# Antibody recognition of a threonine-phosphate decarboxylase

The target was a threonine-phosphate decarboxylase from Eubacteriales, possibly a single domain of the protein, with this sequence: MKILGKQPSREKCAESGWFATDYLLDAPIDKAFILSLRPLGSFVYLDMLKEPFFKIENDYYMIKGVQGKDYFRIAVHGKHEDELQRLEEFLYSGQKKE

The site lay across several β-strands and their neighbouring loops, where hydrophobic side chains sat among charged ones. The binder was an antibody Fv with the following starting chains: VH: QVQLQESGPGLVKPSETLSLTCTVSGSRVRFDIWHWVRQAPGKGLEWLGVIAGEEGTQYNTPFTSRLTISVDTSKNQFSLKLSSVTAADTAVYYCARGEDYAIDHWGQGTLVTVSS VL: EIVLTQSPDFQSVTPKEKVTITCRASQSVSSRLHWYQQKPDQSPKLLIKHASTLASGIPSRFSGSGSGTDFTLTINSLEAEDAATYYCQQFYDLPLTFGQGTKLEIK

Predicted starting complex, target first:
């Protein structure tokens, strides 16, 4: 699974100071990808839904998406853009292993 | 503090569509997991369904053909539509928030009566 | 669909006594069971998560135990404000289901 690109999220964050970016993938999000995100923070994975929802949250950002979609979303507060960069390095590092 | 408030008509005619809206404050509807639960007068709790992250829905089996749960992020609301209602659908309807299927915040509930 | 059967349906209780409510599942739900309290004319309130973990702000007189098919909610020294209906809820499989409820009234 490889990140093809990113773009500003079409939906604006309602919370002040938060910005969202959509990350586009070459394949549908699978369970292995979702589980690889568990170390990043508070982990929610509703795997019993027909379209399983996942959310990972910490003090800096929120990752969310739906298993089977070809994109996921990261919301970050503007004062924590350095943490977004660290998250991106983690995500791109995972692509090499796969 | 998360707060939830149900709104909608208290009376619905048989065969019509029951439509309720939950207004959320203290949280963003697109970032959380939202439930609808109902309780017929003098009866127990019945889970209707869940919506997570605007799109991930699951409905209780008897309702799969009649129930729609949806989100309006611009108004920070989520909604329930139940079609083809009968007197058996008379109940107090609760909107609620919960993670990992634990429902930790409940609205006050709104009574909907289905009557001719 | 997993059926939860509570016992008793109704119990009249005396303040300061110990109260035990049971919930039996039609199949194993592991520890994936929650308990709720609903006072008259109020919304339900989460009491116990994962069979035994107190929810935030819940008094320590409440406790939960059990796994598999048999679960117990205990109120160790009943207070008058505990007059309510109590529901168990499983989250082992969808649909989410509740027990039929146990109503406690004060003598």
């Amino acid at each position: 699974m490889k990140i093809l690109g990113k773009q500003p999220s079409r939906e604006k964050c309602a919370e002040s100071g938060w910005f969202a970016t959509d990350y586009l993938l070459d394949a549908p999000i699978d369970k292995a990808f979702i589980l690889s995100l568990r170390p990043l923070g508070s982990f929610v994975y509703l795997d019993m839904l027909k379209e399983p929802f996942f959310k990972i949250e910490n003090d800096y950002y929120m990752i969310k998406g739906v298993q089977g979609k070809d994109y996921f979303r990261i919301a970050v507060h503007g004062k924590h853009e350095d943490e977004l960069q660290r998250l991106e390095e983690f995500l791109y590092s995972g692509q090499k292993k796969e | 503090q998360v707060q939830l408030q149900e709104s909608g008509p208290g009376l619905v005619k048989p065969s019509e569509t029951l439509s309720l809206t939950c207004t959320v404050s203290g949280s963003r509807v697109r970032f959380d997991i939202w439930h609808w639960v109902r309780q017929a007068p003098g009866k127990g709790l019945e889970w209707l369904g869940v919506i997570a992250g605007e799109e991930g829905t699951q409905y209780n089996t008897p309702f799969t053909s009649r129930l729609t749960i949806s989100v309006d992020t611009s108004k920070n609301q989520f909604s329930l539509k139940l079609s083809s209602v009968t007197a058996a659908d008379t109940a107090v309807y609760y909107c609620a928030r919960g993670e990992d299927y634990a429902i930790d915040h409940w609205g006050q509930g709104t009574l909907v009566t289905v009557s001719s | 669909e997993i059926v939860l059967t509570q016992s008793p349906d109704f119990q009249s209780v005396t303040p300061k006594e110990k109260v035990t409510i049971t919930c039996r599942a039609s199949q194993s739900v592991s520890s994936r069971l929650h308990w709720y309290q609903q006072k008259p004319d109020q919304s339900p309130k989460l009491l116990i998560k994962h069979a035994s973990t107190l929810a935030s702000g819940i008094p320590s007189r409440f406790s939960g135990s059990g796994s598999g098919t048999d679960f117990t909610l205990t109120i160790n020294s009943l207070e008058a404000e505990d007059a309510a209906t109590y529901y168990c809820q499983q989250f082992y499989d969808l649909p989410l289901t509740f027990g039929q409820g146990t109503k406690l009234e004060i003598k």

Residues are numbered sequentially along each chain, not by an antibody scheme. Nothing was measured at the bench: all structures and effects on binding were computed.

In the starting model, heavy-chain F31 rested against target M62 and K64, and heavy-chain I33 against target L46 and F53. Heavy-chain Y101 and light-chain L94 met target M48. Around these contacts, heavy-chain D32 and E99 formed salt bridges with target K55, and heavy-chain E54 with target K64. Each candidate was made from the best design so far, termed the parent sequence, and compared with it.

## CDR-H2 and its neighbouring loops

Heavy-chain E55H, in CDR-H2, was predicted to be deleterious. The glutamate had only grazed target E51, K69 and Y71, and the histidine variant could not be placed with confidence. A negative charge may have suited the nearby lysine, but such faint contacts explained little.

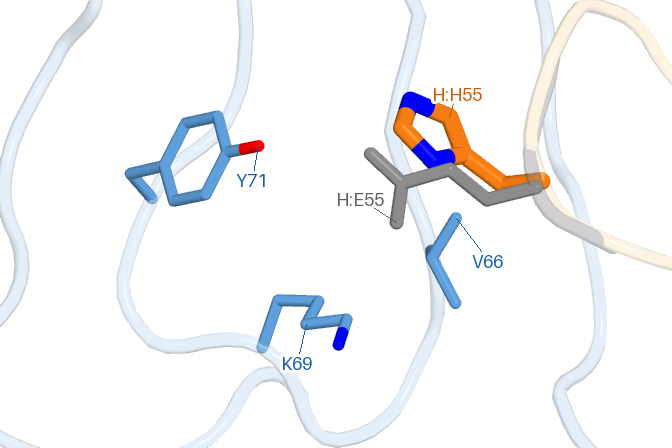
Heavy-chain E55H beside target V66, K69 and Y71, with the old side chain in gray, the new one in orange and target residues in blue. Dashes in these pictures mark polar contacts in a single prediction; the discussion ignores those that don't recur across predictions.

Heavy-chain G53L/E54N/Q58D with light-chain D93V gave a predicted loss. In the parent sequence, heavy-chain E54 paired with target K64, while heavy-chain Q58 lay against target L49 and hydrogen-bonded to the backbone of target K50. The other edited residues made only marginal contact. Disturbing those polar bonds was a plausible cost, although the variant had no reliable pose and no single edit could be blamed.

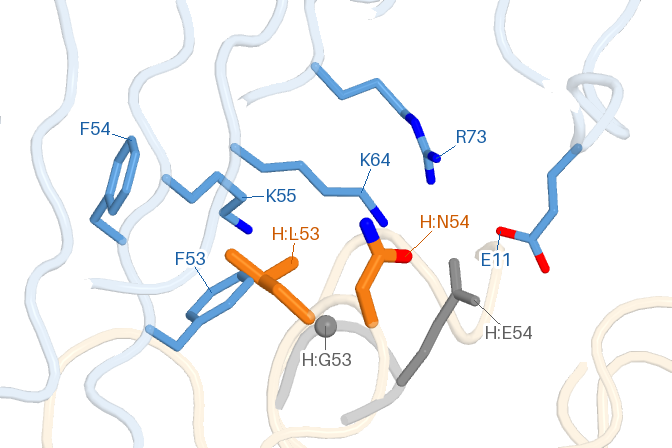
Heavy-chain G53L/E54N, laid onto the parent's pose, near target E11, F53, K64 and R73.

Heavy-chain E55F was expected to hurt. An aromatic ring replaced the peripheral carboxylate, and the binding geometry became uncertain. Taken with the histidine result, this suggested that the position was intolerant of a bulky ring, of losing its charge, or of both.

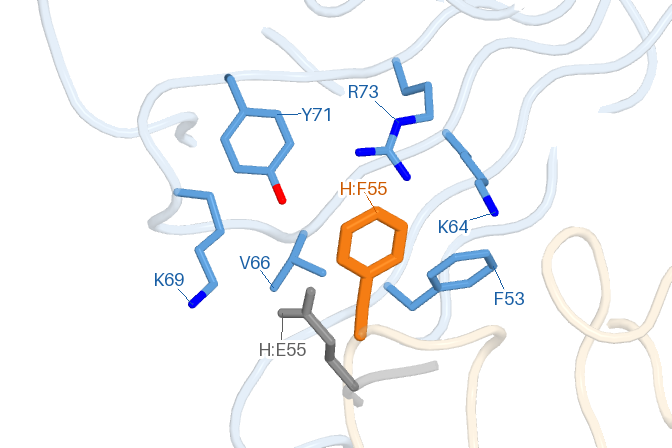
Heavy-chain E55F with target F53, K64, V66, K69, Y71 and R73.

A candidate combining heavy-chain F31D/A52F/Q58H with light-chain Y92T was less likely to bind, by the model. It put a charge where heavy-chain F31 had covered target M62 and K64, and a large ring where heavy-chain A52 had fitted against target F53. It also replaced the glutamine bonded to target K50 and a tyrosine at the edge of target M48. Lost packing or crowding may have contributed, but no dependable pose emerged to distinguish them.

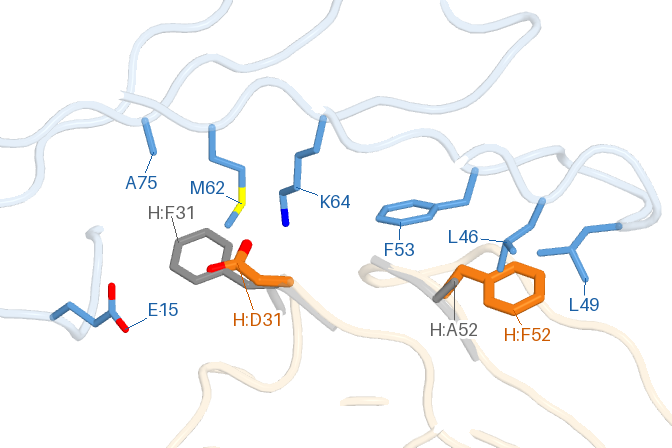
Heavy-chain F31D/A52F, superposed on the parent's pose, among target L46, F53, M62, K64 and A75.

Heavy-chain I33L/G53R with light-chain Y92F/D93S was predicted to destabilize the complex. Heavy-chain I33 had contacted target L46 and F53, heavy-chain G53 had skirted target F53 and K64, and both light-chain residues had brushed target M48. The new contacts could not be assigned. An arginine near target K64 might have brought both crowding and repulsion, though its effect was not isolated.

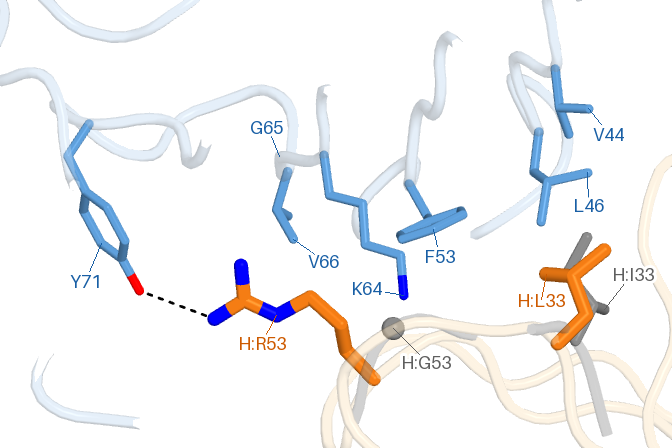
Heavy-chain I33L/G53R near target V44, L46, F53, K64 and V66.

## The hydrophobic patch around target L46 and F53

Heavy-chain Y101I, in CDR-H3, was predicted to be neutral and was not retained. Tyrosine had lain against target L46 and M48, whereas isoleucine reached only the leucine. In this background, an aliphatic contact with target L46 appeared to be enough.

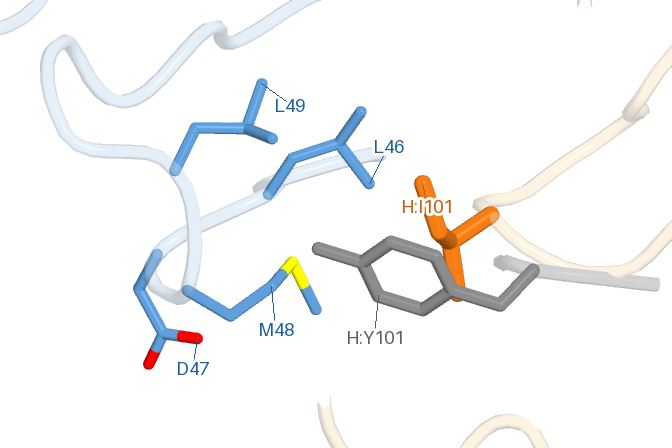
Heavy-chain Y101I alongside target L46, D47, M48 and L49.

For heavy-chain G53I, the outcome was a predicted loss, and the starting design remained the parent sequence. Glycine had made glancing contact with target F53 and K64, and with isoleucine the model found no trustworthy arrangement. Every larger residue tried here belonged to a disfavoured candidate, and this single edit suggested that the loop needed either glycine's small size or its backbone freedom.

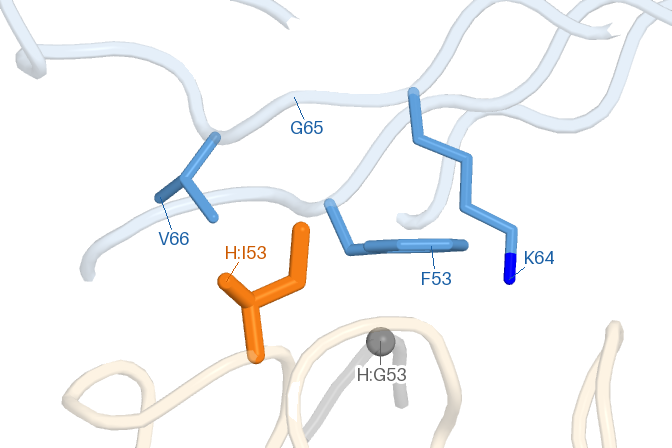
Heavy-chain G53I beside target F53, K64, G65 and V66.

## CDR-H1 on the strands, and the CDR3 loops

Heavy-chain F31W produced a large predicted gain and entered the parent sequence. Phenylalanine had packed against target M62 and K64. Tryptophan kept these contacts and extended to target R73, I74 and A75 on another strand. The larger indole probably covered more of the nonpolar surface, which can include the aliphatic stems of lysine and arginine. The improvement came even though this position's backbone hydrogen bond to target K55 was no longer seen and heavy-chain E99 now lay near the like-charged target E57.

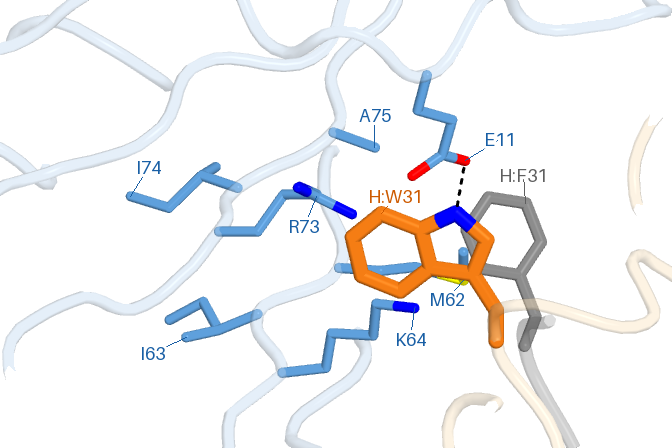
Heavy-chain F31W with target E11, M62, I63, K64, R73, I74 and A75.

Light-chain D93S, in CDR-L3, was expected neither to help nor to hurt, and was set aside. Both side chains only skimmed target M48, so the charge seemed unimportant. Elsewhere, heavy-chain R30 gained a hydrogen bond to the backbone of target K12 and moved away from target R73, while heavy-chain Q58 lost its packing against target L49.

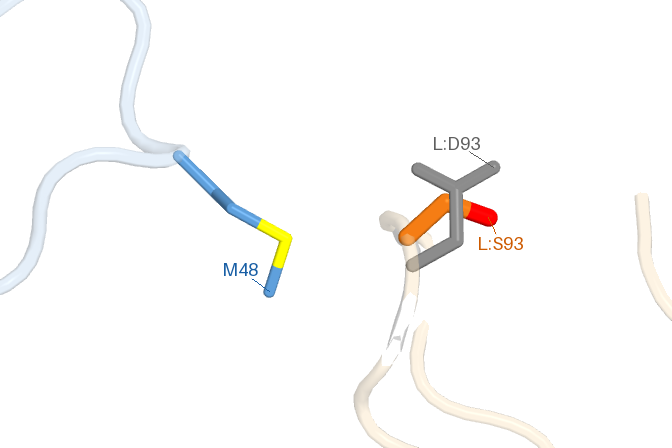
Light-chain D93S next to target M48.

Heavy-chain D100G, in CDR-H3, was predicted to be beneficial and was carried forward. Neither residue did more than brush target V44 and L46, but the neighbours changed. Heavy-chain Y101 gained a hydrogen bond to the backbone of target M48, and heavy-chain E99 lost its contact with target V44 and its salt bridge to target K55. Heavy-chain R30 also no longer sat near target R73. Glycine may have let the loop settle differently, although this mixed exchange did not clearly account for the result.

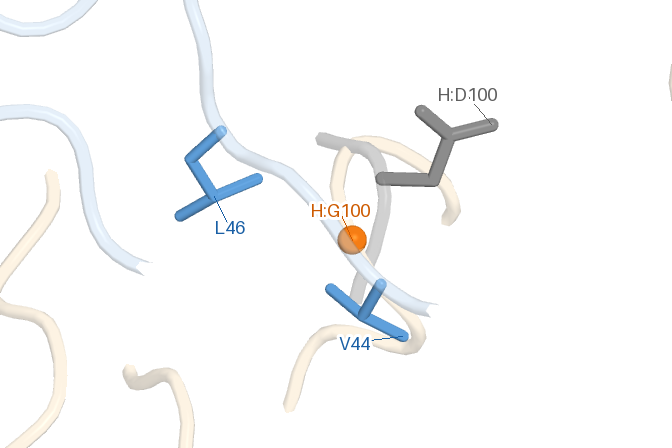
Heavy-chain D100G near target V44 and L46.

The reversion heavy-chain W31F made binding less likely, by the model, so tryptophan stayed. In the parent sequence, the tryptophan now hydrogen-bonded to target E11 as well as spanning the strands. Phenylalanine retained target M62, K64 and A75 but gave up E11, I63, R73 and I74. Its smaller ring, which lacks the indole's NH donor, appeared to match this surface less well.

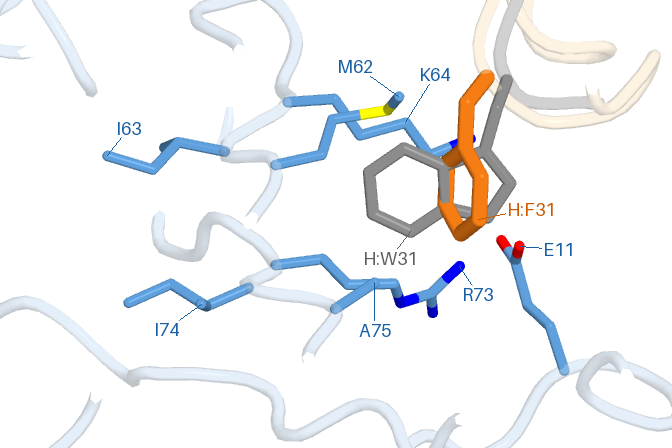
Heavy-chain W31F among target E11, M62, I63, K64, R73, I74 and A75.

## The edge at target E51 and V66

Heavy-chain G56R, in CDR-H2, was predicted to be deleterious. Glycine had scarcely reached target E51. Arginine formed a salt bridge with it and lay against target V66, but also approached the positive target K69, while heavy-chain E55 lost its packing on target V66. Repulsion and the cost of desolvating a charge may have outweighed the new ion pair.

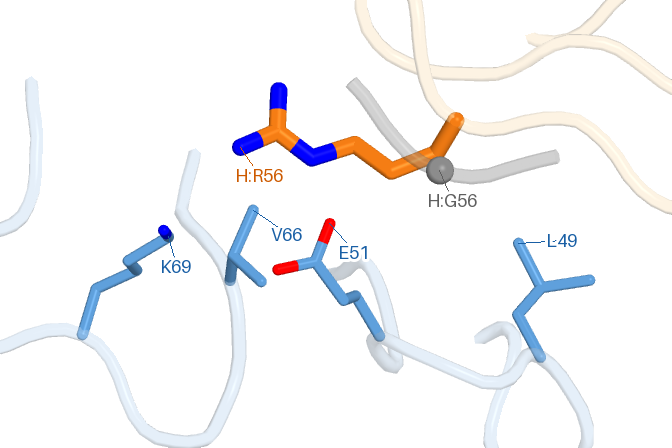
Heavy-chain G56R with target L49, E51, V66 and K69.

Heavy-chain G56V was predicted to stabilize the complex and joined the parent sequence. Valine turned glycine's faint contact into packing against target E51 and V66. Heavy-chain R28 also gained packing against target E15, and heavy-chain I33 against target V44. Since arginine had reached target V66 too, valine's advantage probably lay in filling the space with a compact, uncharged group.

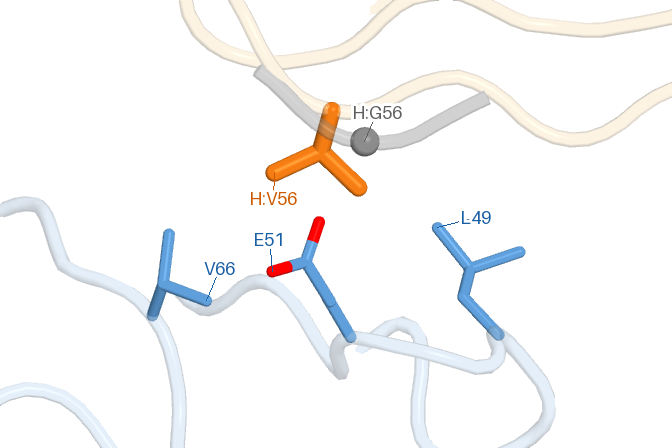
Heavy-chain G56V with target L49, E51, V66 and K69.

## The polar contacts and their neighbours

Heavy-chain R28S/R30S/E55D/G100D gave a predicted gain, and the whole set was adopted. In CDR-H1, the serines gave up the salt bridges from heavy-chain R28 to target E15 and from heavy-chain R30 to target E11. Heavy-chain S30 hydrogen-bonded to target E11 instead and kept the backbone bond to target K64, though not the bond to target K12. Heavy-chain D55 made no persistent contact, and the restored heavy-chain D100 remained marginal. Elsewhere, heavy-chain W31 gained a backbone hydrogen bond to target K55, and heavy-chain E99 replaced heavy-chain I33 against target V44.

No edit could be credited alone. The candidate did suggest that neither the arginine salt bridges nor the glycine at heavy-chain position 100 was essential.

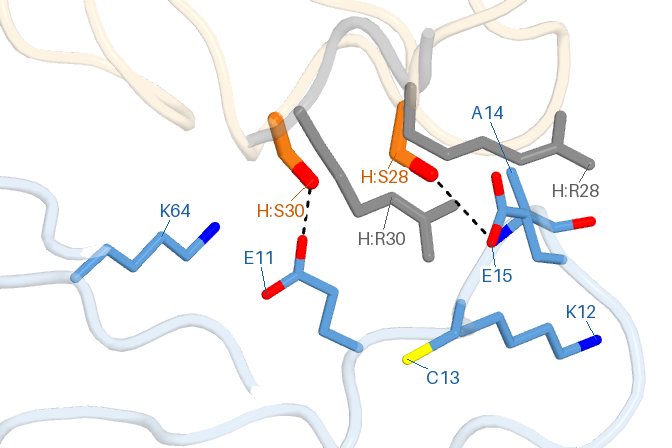
Heavy-chain R28S/R30S beside target E11, K12, A14, E15 and K64.

Heavy-chain W31F/E99R with light-chain F91L/L94A brought a large predicted loss. Heavy-chain F31 lacked tryptophan's hydrogen bond to target E11 and its packing against target I63 and I74. Heavy-chain R99 put a positive charge beside target K55, where glutamate had formed a salt bridge, and lost contact with target V44. Light-chain A94 gave up leucine's packing against target M48 and L49. New contacts, including light-chain L91 with target M48 and heavy-chain Y101 with target Y45, did not compensate. Only the tryptophan reversion had been examined alone, so the further costs of charge reversal and truncation remained inferences.

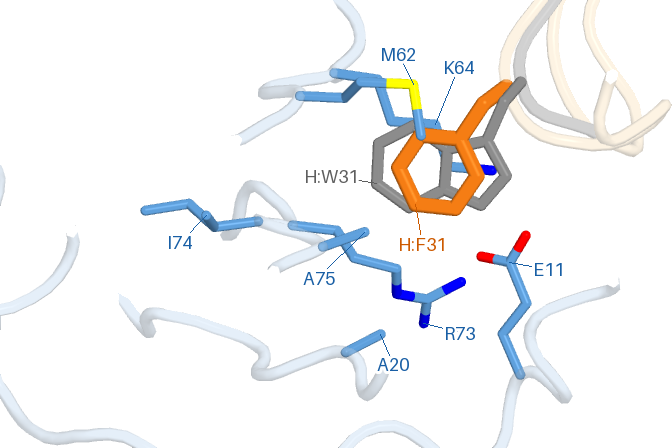
Heavy-chain W31F near target E11, M62, K64, R73, I74 and A75.

Heavy-chain Q58L, in CDR-H2, was expected to hurt and was rejected. Leucine preserved the contact with target L49 but could not reproduce glutamine's hydrogen bond to the backbone of target K50. The amide therefore seemed to supply something that hydrophobic packing alone did not.

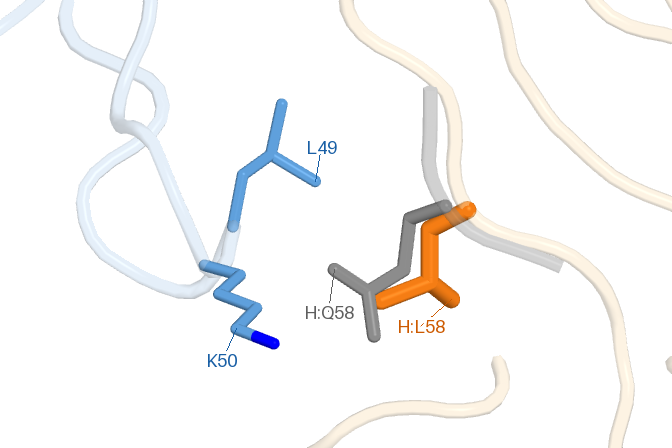
Heavy-chain Q58L beside target L49 and K50.

Heavy-chain D32Y, in CDR-H1, left predicted binding about unchanged, and the parent sequence was kept. Aspartate had formed a salt bridge with target K55. Tyrosine instead lay against target K55, E57 and M62 and hydrogen-bonded to the glutamate. Like-charge approaches of heavy-chain R97 to target K55 and heavy-chain E99 to target E57 also disappeared. Together, these changes apparently offset the lost ion pair.

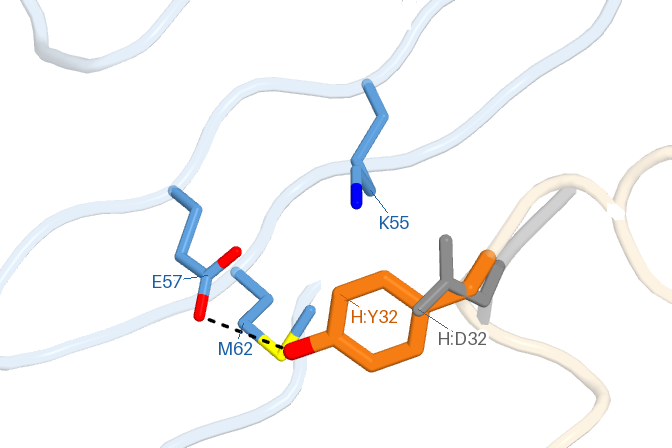
Heavy-chain D32Y with target K55, E57 and M62.

## The interface as a whole

The best design overall had these chains: VH: QVQLQESGPGLVKPSETLSLTCTVSGSSVSWDIWHWVRQAPGKGLEWLGVIAGEDVTQYNTPFTSRLTISVDTSKNQFSLKLSSVTAADTAVYYCARGEDYAIDHWGQGTLVTVSS VL: EIVLTQSPDFQSVTPKEKVTITCRASQSVSSRLHWYQQKPDQSPKLLIKHASTLASGIPSRFSGSGSGTDFTLTINSLEAEDAATYYCQQFYDLPLTFGQGTKLEIK

It carried heavy-chain R28S/R30S/F31W/E55D/G56V and an unchanged light chain. By the model, it was far more likely to bind than the starting design, and its interface was predicted with confidence.

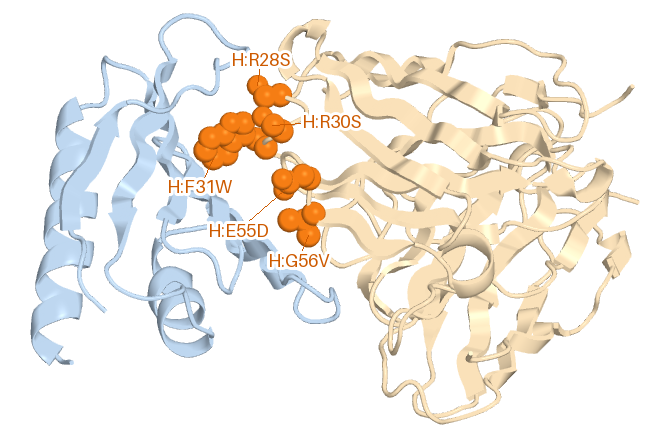
The whole final complex, with the target in pale blue, the binder in pale orange and the side chains that differ from the start as orange spheres.

Above all, the predictions favoured tryptophan at heavy-chain position 31, spanning the target strands around M62 and A75 and hydrogen-bonding to target E11. They also favoured a compact hydrophobic residue at heavy-chain position 56, against target E51, F53 and V66, and glutamine at heavy-chain position 58 for its bond to the target backbone. Heavy-chain I33, A52 and Y101 and light-chain L94 covered the patch formed by target L46, M48, L49 and F53, while the acidic heavy-chain D32 and E99 paired with target K55. There was latitude for serine at heavy-chain positions 28 and 30 and light-chain position 93, and for heavy-chain Y32 or I101.

The predictions argued against enlarging heavy-chain G53, replacing the acid at heavy-chain position 55 with a ring, or placing arginine at heavy-chain position 56. On the weaker evidence of combined edits, they also disfavoured a positive charge at heavy-chain position 99 and a shortened light-chain L94. In general, they preferred well-fitted nonpolar contacts supported by hydrogen bonds, with no added positive charge beside the target's lysines.